# Mutations at the interface of a minibinder and a Myxococcaceae ASCH domain

The target was an ASCH domain-containing protein from the bacterial family Myxococcaceae. Its binding site combined helical residues, a short stretch of strand and a loop rich in glycine, proline and aromatic residues.

Target sequence: MSTERIRGLTLIRPWAWAIACAGKDVENRTWEPPRAMVGGWLAIHAGKKWDQDAADSIADTFGVQVPGESEQPSGVIIAVARLAGVVRDSESPWFGGPVGWTLDQVVQLPTPVACRGAQGLWTLPEPILERVHAGWAAARGARP

The binder was a 63-residue miniprotein with three strands and a helix.

Starting sequence: MLFFIKRGDRRYVIIRYEENGVATIYLRLGGRLVEKVSIPVEDLDDDVHDRIVDALERRAAAQ

Predicted complex (target, then binder):
Amino acid sequence: MSTERIRGLTLIRPWAWAIACAGKDVENRTWEPPRAMVGGWLAIHAGKKWDQDAADSIADTFGVQVPGESEQPSGVIIAVARLAGVVRDSESPWFGGPVGWTLDQVVQLPTPVACRGAQGLWTLPEPILERVHAGWAAARGARP
Amino acid sequence: MLFFIKRGDRRYVIIRYEENGVATIYLRLGGRLVEKVSIPVEDLDDDVHDRIVDALERRAAAQ
Repeated sequence: MSTERIRGLTLIRPWAWAIACAGKDVENRTWEPPRAMVGGWLAIHAGKKWDQDAADSIADTFGVQVPGESEQPSGVIIAVARLAGVVRDSESPWFGGPVGWTLDQVVQLPTPVACRGAQGLWTLPEPILERVHAGWAAARGARP
Repeated sequence: MLFFIKRGDRRYVIIRYEENGVATIYLRLGGRLVEKVSIPVEDLDDDVHDRIVDALERRAAAQ
């Protein structure tokens, strides 16, 4: 993971969890990321908002247990994912479009990293970046 | 906001964006865009996505 090409992305819960834990491999947006960010990394930040309809729909659609609102922390980075590409058509069950940011090499952080989020792609403050990188390195070392 | 709706073996993926008082709703089936609807945000209700899917399926059945 290159710390020079990492940006935060804030999602409504449980959508951050879906990326980290449920195999959500496409993030839906109306706008393309900067070209320089393709091949870079996203710090997946769980925001304060909770969408109960999303949680129920994920559970029904994919047959998985979704942790409830009280079990999903907010205001935290929970994972890092590589922004592998950009598509406008995909057979992923997670793709709604019109633009899909394809994600791979997802690493769930061993300990969520508390920080404030922002709109769009945001810069991690250096102390936060250091903790995220350490968490990524620790998790990567546990998986050969 | 991403939503899922099932009708039998069909699984619709729905995403809604709200901007400037307008909700734009994209409806996909099998990854293919099958409907796009724009409505005022004040007209949203708990059933809007089901109504869009039902209307789409009625039109398809009439052909």

All structures and outcomes were computed predictions, and none was measured in a laboratory. Each variant was made from, and compared with, the best design up to that point, called the working design.

In the starting model, the binder's first strand placed Leu2 against target Trp15, and Phe4 against target Ser57, Thr61, Phe62 and Trp94. On its second strand, Arg11 met target Thr61, while Ile15 and Tyr17 lay between the target's Asn28 to Thr30 segment and its Gly96 to Pro98 loop segment. Tyr26 and Arg28, on the binder's third strand, faced the same loop.

## Binder positions outside the contact surface

At first pass, isoleucine in place of binder Val22 was predicted to hurt binding. The valine, on the third strand, had made no steady contact with the target, and the variant could not be placed on the target with confidence. The contacts did not explain the cost of one added methylene group, and the starting sequence remained the working design.

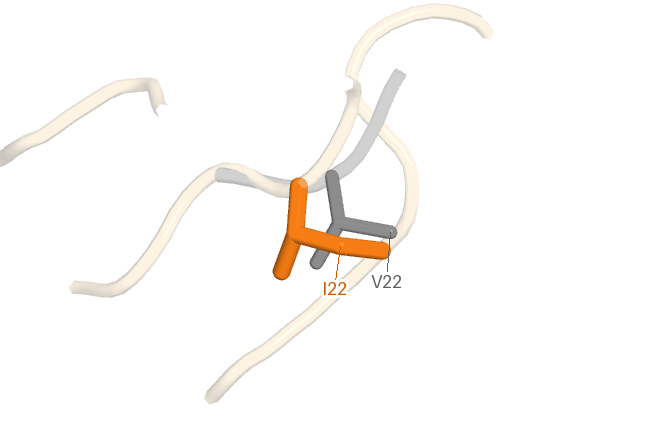
Isoleucine in place of binder Val22, laid onto the earlier design's pose, with the old side chain gray and the new one orange; target residues, blue in close-ups, were too distant to draw. Only one of the repeated predictions is pictured each time, with dashes for its possible hydrogen bonds; some don't hold up in repeat predictions, and the text doesn't count them.

With valine in place of Leu56, predicted binding was stronger. Neither residue made steady contact with the target from this position in the binder's helix. The smaller side chain may have altered packing within the binder, although the interface offered no direct explanation. Val56 was carried forward.

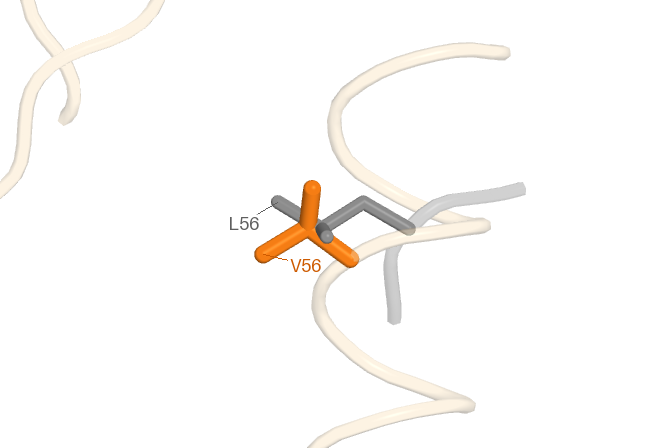
Valine in place of binder Leu56, with no target residue near enough to be drawn.

## The binder strands facing the target

All told, the variant with threonine in place of Val13 and phenylalanine in place of Tyr17 was expected to bind far more weakly. It had no reliable pose and was set aside. On the second strand, Val13 had only grazed target Pro93, Phe95 and Gly96, whereas Tyr17 had formed hydrogen bonds to the backbone of target Arg29 and Gly97. Phenylalanine keeps the ring but lacks the hydroxyl needed for those bonds. That loss was a plausible cause, but it could not be separated from the added polarity at position 13.

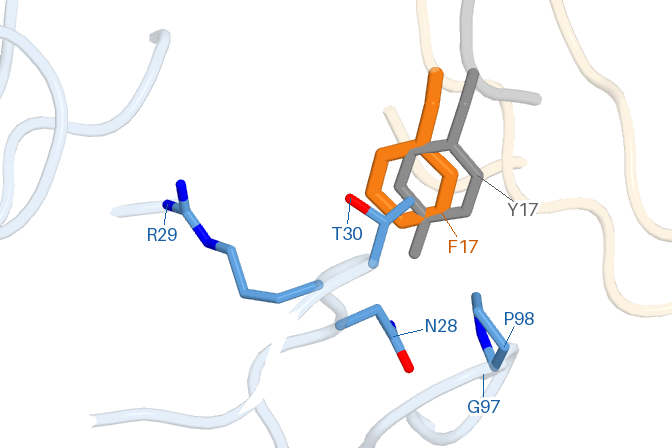
Phenylalanine in place of binder Tyr17, beside target Asn28, Arg29, Thr30, Gly97 and Pro98.

A double mutation, glutamate in place of Leu2 and alanine in place of Val13, severely compromised predicted affinity. Leu2 had rested on target Trp15, and Val13 had lain at the fringe of the target loop. A carboxylate is costly to shield from water and would probably suit the tryptophan poorly, while alanine offers less nonpolar surface than valine. Neither mutation could be blamed alone, and the variant, which lacked a dependable bound model, was dropped.

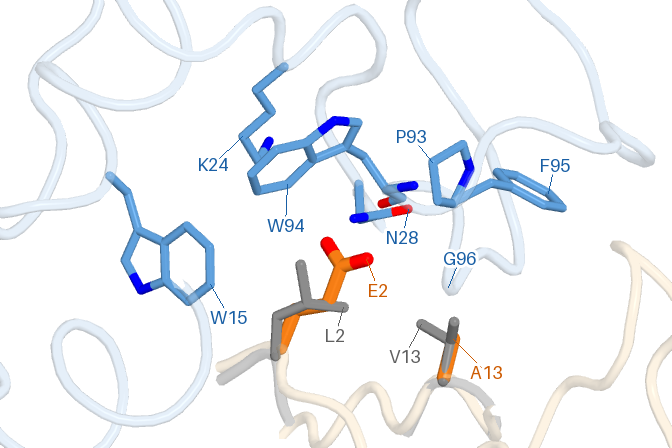
Glutamate in place of binder Leu2 and alanine in place of Val13, laid onto the earlier design's pose near target Trp15, Pro93, Phe95 and Gly96.

The computed affinity of the variant with valine in place of Leu2 came out far behind that of the working design. Its position on the target was uncertain, so no new contacts could be assigned. Valine is nonpolar like leucine, but it is shorter and branches closer to the backbone. The contact with target Trp15 therefore appeared to require a particular shape as well as hydrophobicity, and Leu2 stayed.

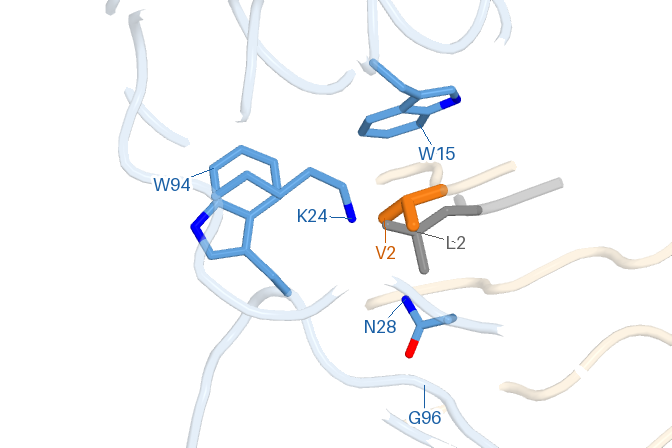
Valine in place of binder Leu2, with target Trp15, Lys24, Asn28, Trp94 and Gly96.

When it came to glutamine in place of Tyr26 and proline in place of Gly31, modelled binding became much worse. Tyr26 had lain against target Pro98, a common pairing of an aromatic ring with proline, and Gly31, in a binder loop, had brushed target Asp89, Ser90 and Phe95. Either losing the ring or restricting the loop backbone could have been responsible. No trustworthy pose emerged, and neither mutation was kept.

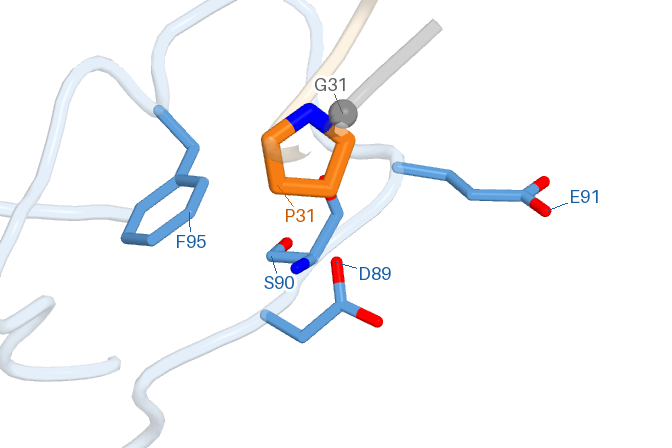
Proline in place of binder Gly31, laid onto the earlier design's pose near target Asp89, Ser90, Glu91 and Phe95.

In brief, leucine in place of Phe4 was predicted to hurt binding badly. The phenylalanine had packed against target Ser57, Thr61, Phe62 and Trp94, with a hydrogen bond from its backbone to Ser57. The variant could not be positioned reliably and was not retained. Leucine presumably covered this partly aromatic patch less well than a broad, flat ring did.

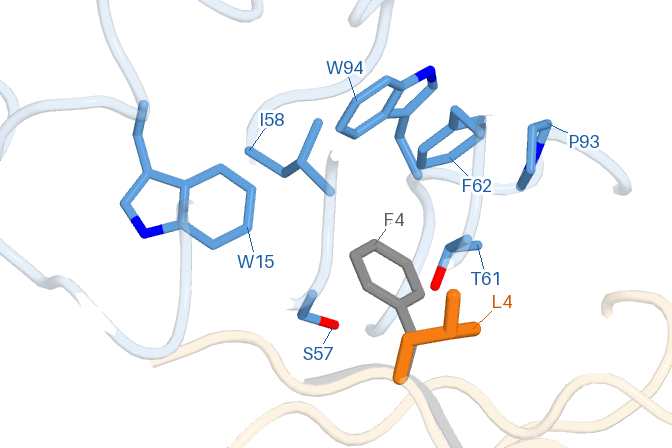
Leucine in place of binder Phe4, laid onto the earlier design's pose among target Ser57, Thr61, Phe62 and Trp94.

With serine in place of Phe4 and alanine in place of Gly30, computed binding was far weaker. Serine removed the ring that had met the target helix and Trp94, while alanine added a methyl group to a loop position that had only skimmed target Glu91. The loss was consistent with a need for Phe4, although Gly30 may also have mattered. The binding mode was unresolved, and the working design stood.

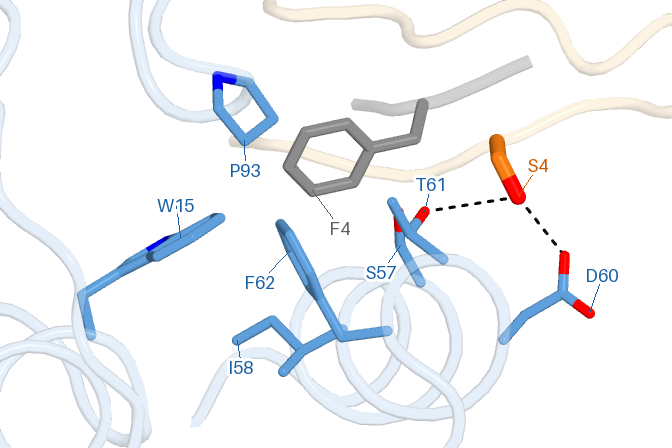
Serine in place of binder Phe4, with target Trp15, Ser57, Ile58, Thr61 and Phe62.

## The binder scaffold and the contact at target Gly96

Taken together, valine in place of Leu27 and isoleucine in place of Val48 gave a variant predicted to bind more strongly. Neither the third-strand position nor the helix position touched the target steadily, before or after. Elsewhere, the backbone hydrogen bond from binder Phe4 to target Ser57 was lost. The contacts did not account for the gain, which may have arisen from internal packing at either position. Both mutations joined Val56 in the working design.

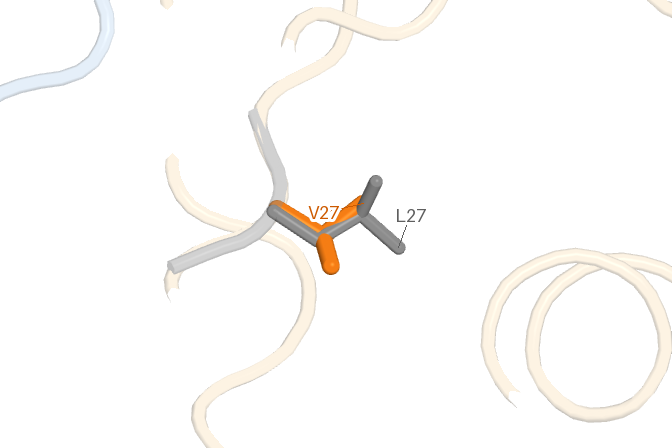
Valine in place of binder Leu27, with no target residue close enough to be shown.

The mutation that put alanine in place of Ile15 greatly boosted predicted affinity. Isoleucine had contacted target Asn28 and Gly96, whereas alanine contacted only Gly96. Binder Tyr17 also lost its hydrogen bond to the backbone of target Arg29, so the improvement came despite lost contacts. Because glycine leaves the target's backbone exposed, a small side chain may have let the second strand sit more comfortably against the loop. Ala15 was carried forward.

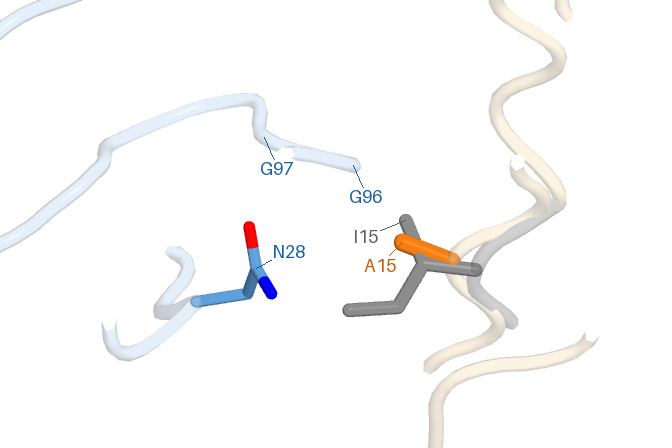
Alanine in place of binder Ile15, beside target Asn28, Gly96 and Gly97.

The modelled affinity of the variant with serine in place of Ala15 came out about even with that of the working design. Serine kept the contact with target Gly96 and added hydrogen bonds to the backbone of Gly96 and Gly97. Those bonds may only have repaid the cost of removing water from the hydroxyl. Small size seemed to matter more than polarity here, and Ala15 was retained.

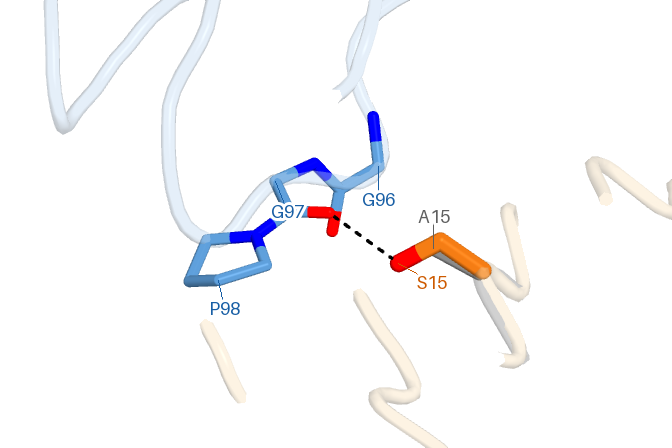
Serine in place of binder Ala15, beside target Gly96, Gly97 and Pro98.

## The target loop and the surface around Trp15

As for methionine in place of Arg28, predicted binding became much worse. Arginine had lain against target Phe95 and Gly96 and donated a hydrogen bond to the Gly96 backbone. Methionine kept that packing and reached Gly97, but could not supply the bond. Binder Arg11 also lost its hydrogen bond to target Thr61. New contacts from binder Val13 to target Gly96 and from binder Tyr17 to the target Arg29 backbone evidently did not compensate, so Arg28 stayed.

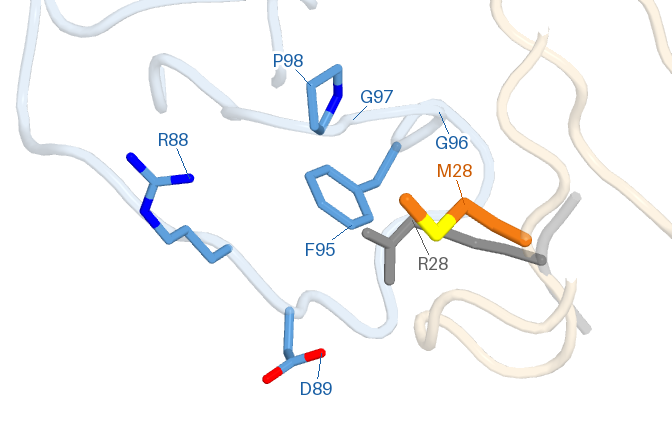
Methionine in place of binder Arg28, with target Arg88, Asp89, Phe95, Gly96 and Gly97.

In short, methionine in place of Leu2 together with lysine in place of Arg28 was expected to hurt binding severely. The mutations preserved nonpolar character opposite target Trp15 and positive charge opposite target Phe95 and Gly96, yet no convincing bound arrangement was found. Side-chain shape may have mattered at either position, but this variant could not distinguish them. It was discarded.

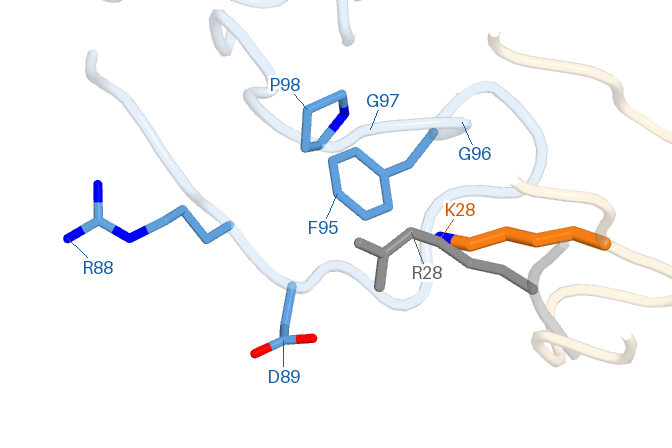
Lysine in place of binder Arg28, with target Arg88, Asp89, Phe95 and Gly96.

With leucine in place of Phe4, now in the design carrying Ala15, Val27 and Ile48, computed binding was weaker. This time a pose was obtained. Leucine kept the contact with target Ser57 and met Trp15 and Ile58, but gave up Thr61, Phe62 and Trp94. The penalty was milder than before, though it again suggested that the ring spanned this patch better. Phe4 was kept.

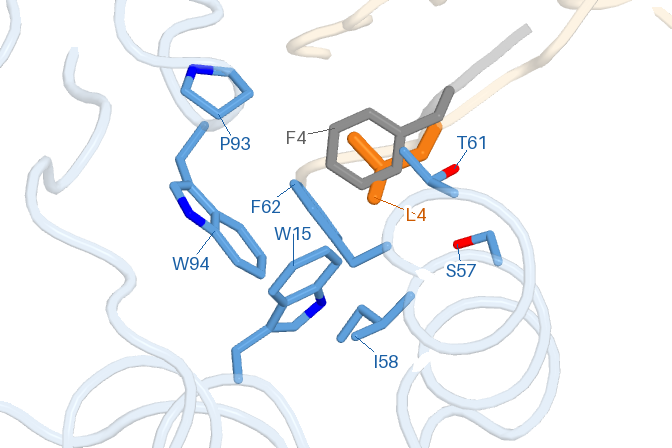
Leucine in place of binder Phe4, among target Trp15, Ser57, Ile58, Thr61, Phe62 and Trp94.

Overall, the variant with phenylalanine in place of Leu2 was predicted to bind far more weakly. Leucine had contacted target Trp15 alone, whereas the ring also reached Asn28, Trp94 and Gly96. Binder Phe4 regained its backbone hydrogen bond to target Ser57. The wider contact may have reflected a bulky group fitting awkwardly and shifting the strand, and the mutation was not adopted.

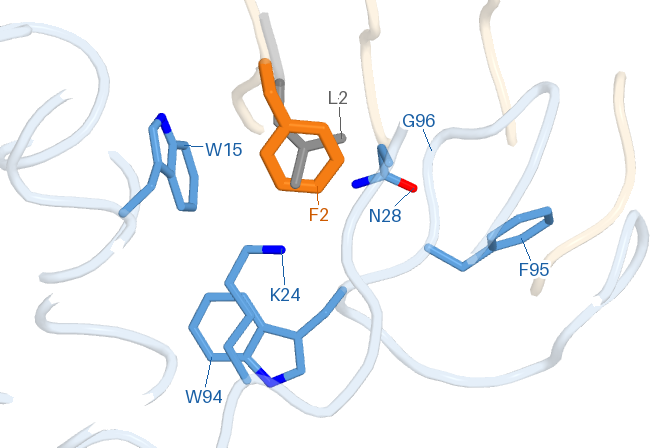
Phenylalanine in place of binder Leu2, with target Trp15, Asn28, Trp94 and Gly96.

The single mutation of methionine in place of Leu2 sharply compromised modelled affinity. Methionine contacted target Asn28 and Trp94 as well as Trp15. Binder Phe4 recovered its bond to target Ser57 and met Ile58, while binder Val13 met target Gly96. These added contacts did not explain the decline. Since shorter, bulkier and unbranched side chains had all fared poorly, leucine's particular shape appeared to fit best, and it remained.

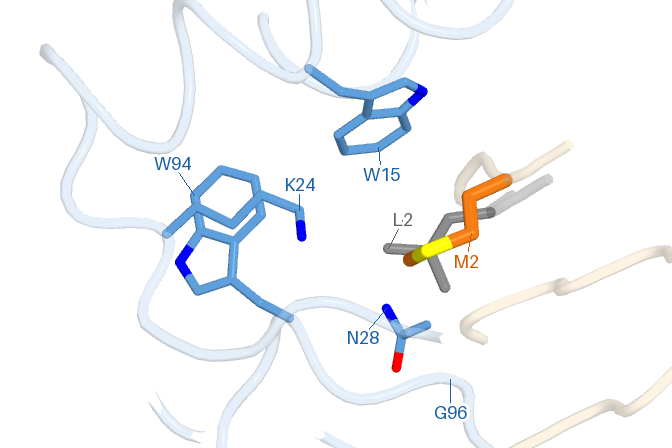
Methionine in place of binder Leu2, with target Trp15, Lys24, Asn28, Trp94 and Gly96.

## Side chains facing the target backbone

The predicted affinity of the variant with valine in place of Arg11 and alanine in place of Val13 came out behind that of the working design. Val11 still lay against target Thr61 but lacked arginine's hydrogen bond to its backbone. Val13 had by then settled against target Phe95, whereas Ala13 made only glancing contact with Pro93, Phe95 and Gly96. Either loss could have contributed, and neither mutation was carried forward.

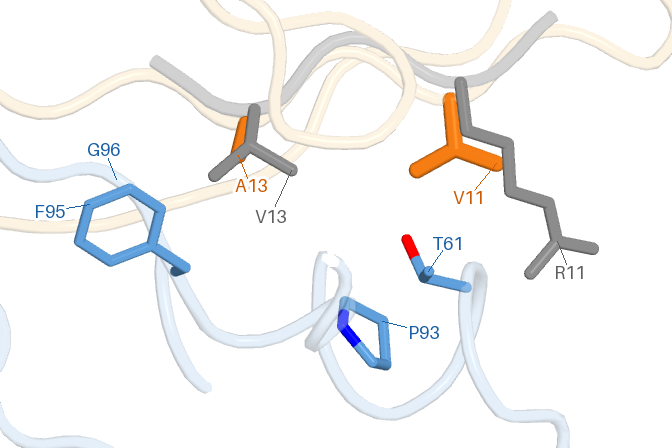
Valine in place of binder Arg11 and alanine in place of Val13, with target Thr61, Pro93, Phe95 and Gly96.

When it came to lysine in place of Arg28 on its own, computed binding became far worse. Lysine preserved the packing against target Phe95 and Gly96 but, like methionine, lost the hydrogen bond to the Gly96 backbone. Positive charge alone therefore seemed insufficient, and the reach and geometry of the guanidinium group probably mattered. The working design kept Arg28.

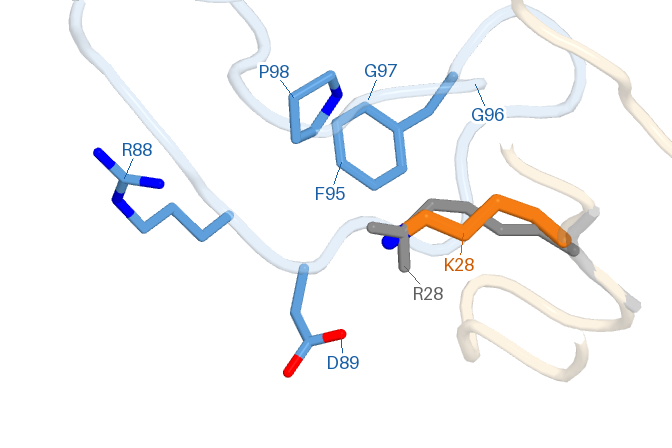
Lysine in place of binder Arg28, beside target Phe95, Gly96, Gly97 and Pro98.

Put briefly, leucine in place of Tyr17 was predicted to hurt binding greatly. Tyrosine had packed against target Arg29, Thr30, Gly97 and Pro98 while hydrogen bonding to the Gly97 backbone. Leucine has neither the ring nor the hydroxyl, and presumably could not bridge the two target segments. The variant had no well-defined placement and was rejected.

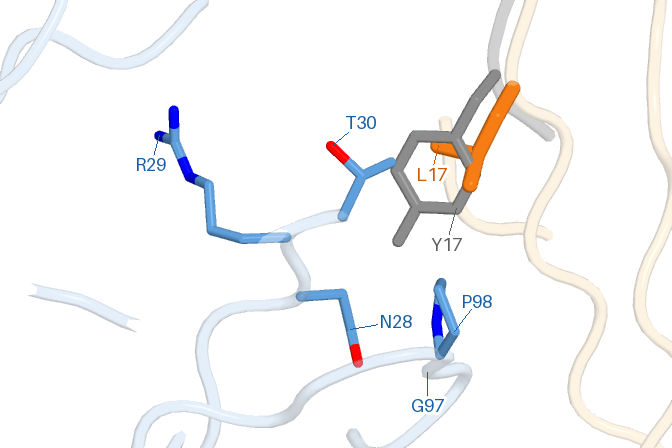
Leucine in place of binder Tyr17, with target Asn28, Arg29, Thr30, Gly97 and Pro98.

## The interface as a whole

The best design carried alanine in place of Ile15, valine in place of Leu27, isoleucine in place of Val48 and valine in place of Leu56. It was predicted to bind far better than the starting design, and its interface was modelled with confidence.

Final sequence: MLFFIKRGDRRYVIARYEENGVATIYVRLGGRLVEKVSIPVEDLDDDIHDRIVDAVERRAAAQ

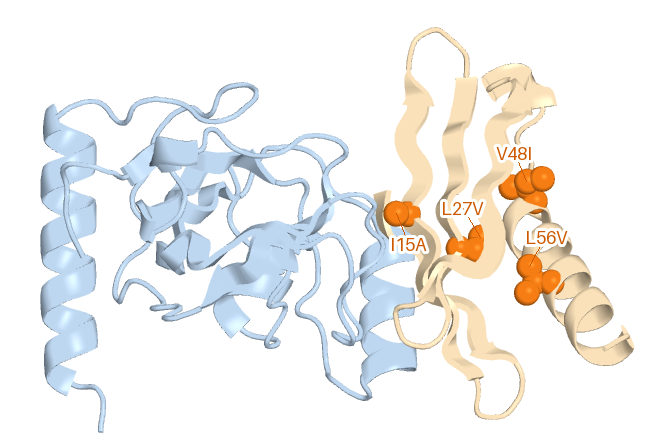
The whole final complex, with the target pale blue, the binder pale orange and the side chains that differ from the start as orange spheres.

The predictions favored leucine at binder position 2 against target Trp15, and phenylalanine at position 4 across target Ser57, Thr61, Phe62 and Trp94. Along the target loop, they favored a small residue, alanine or serine, at binder position 15, tyrosine at 17 bonded to the target Gly97 backbone, and arginine at 28 bonded to the target Gly96 backbone. Support for binder Arg11, Val13 and Tyr26, opposite target Thr61, Phe95 and Pro98 respectively, and for binder Gly30 and Gly31, came only from paired mutations. Away from the target, the preferred scaffold had Val22, Val56 and the pair Val27 and Ile48.

The changes to avoid, on these predictions, were bulk at position 15, a different shape at position 2, loss of the aromatic residue at 4 or 17, and lysine or methionine at 28. Extra contacts alone were a poor guide to predicted affinity.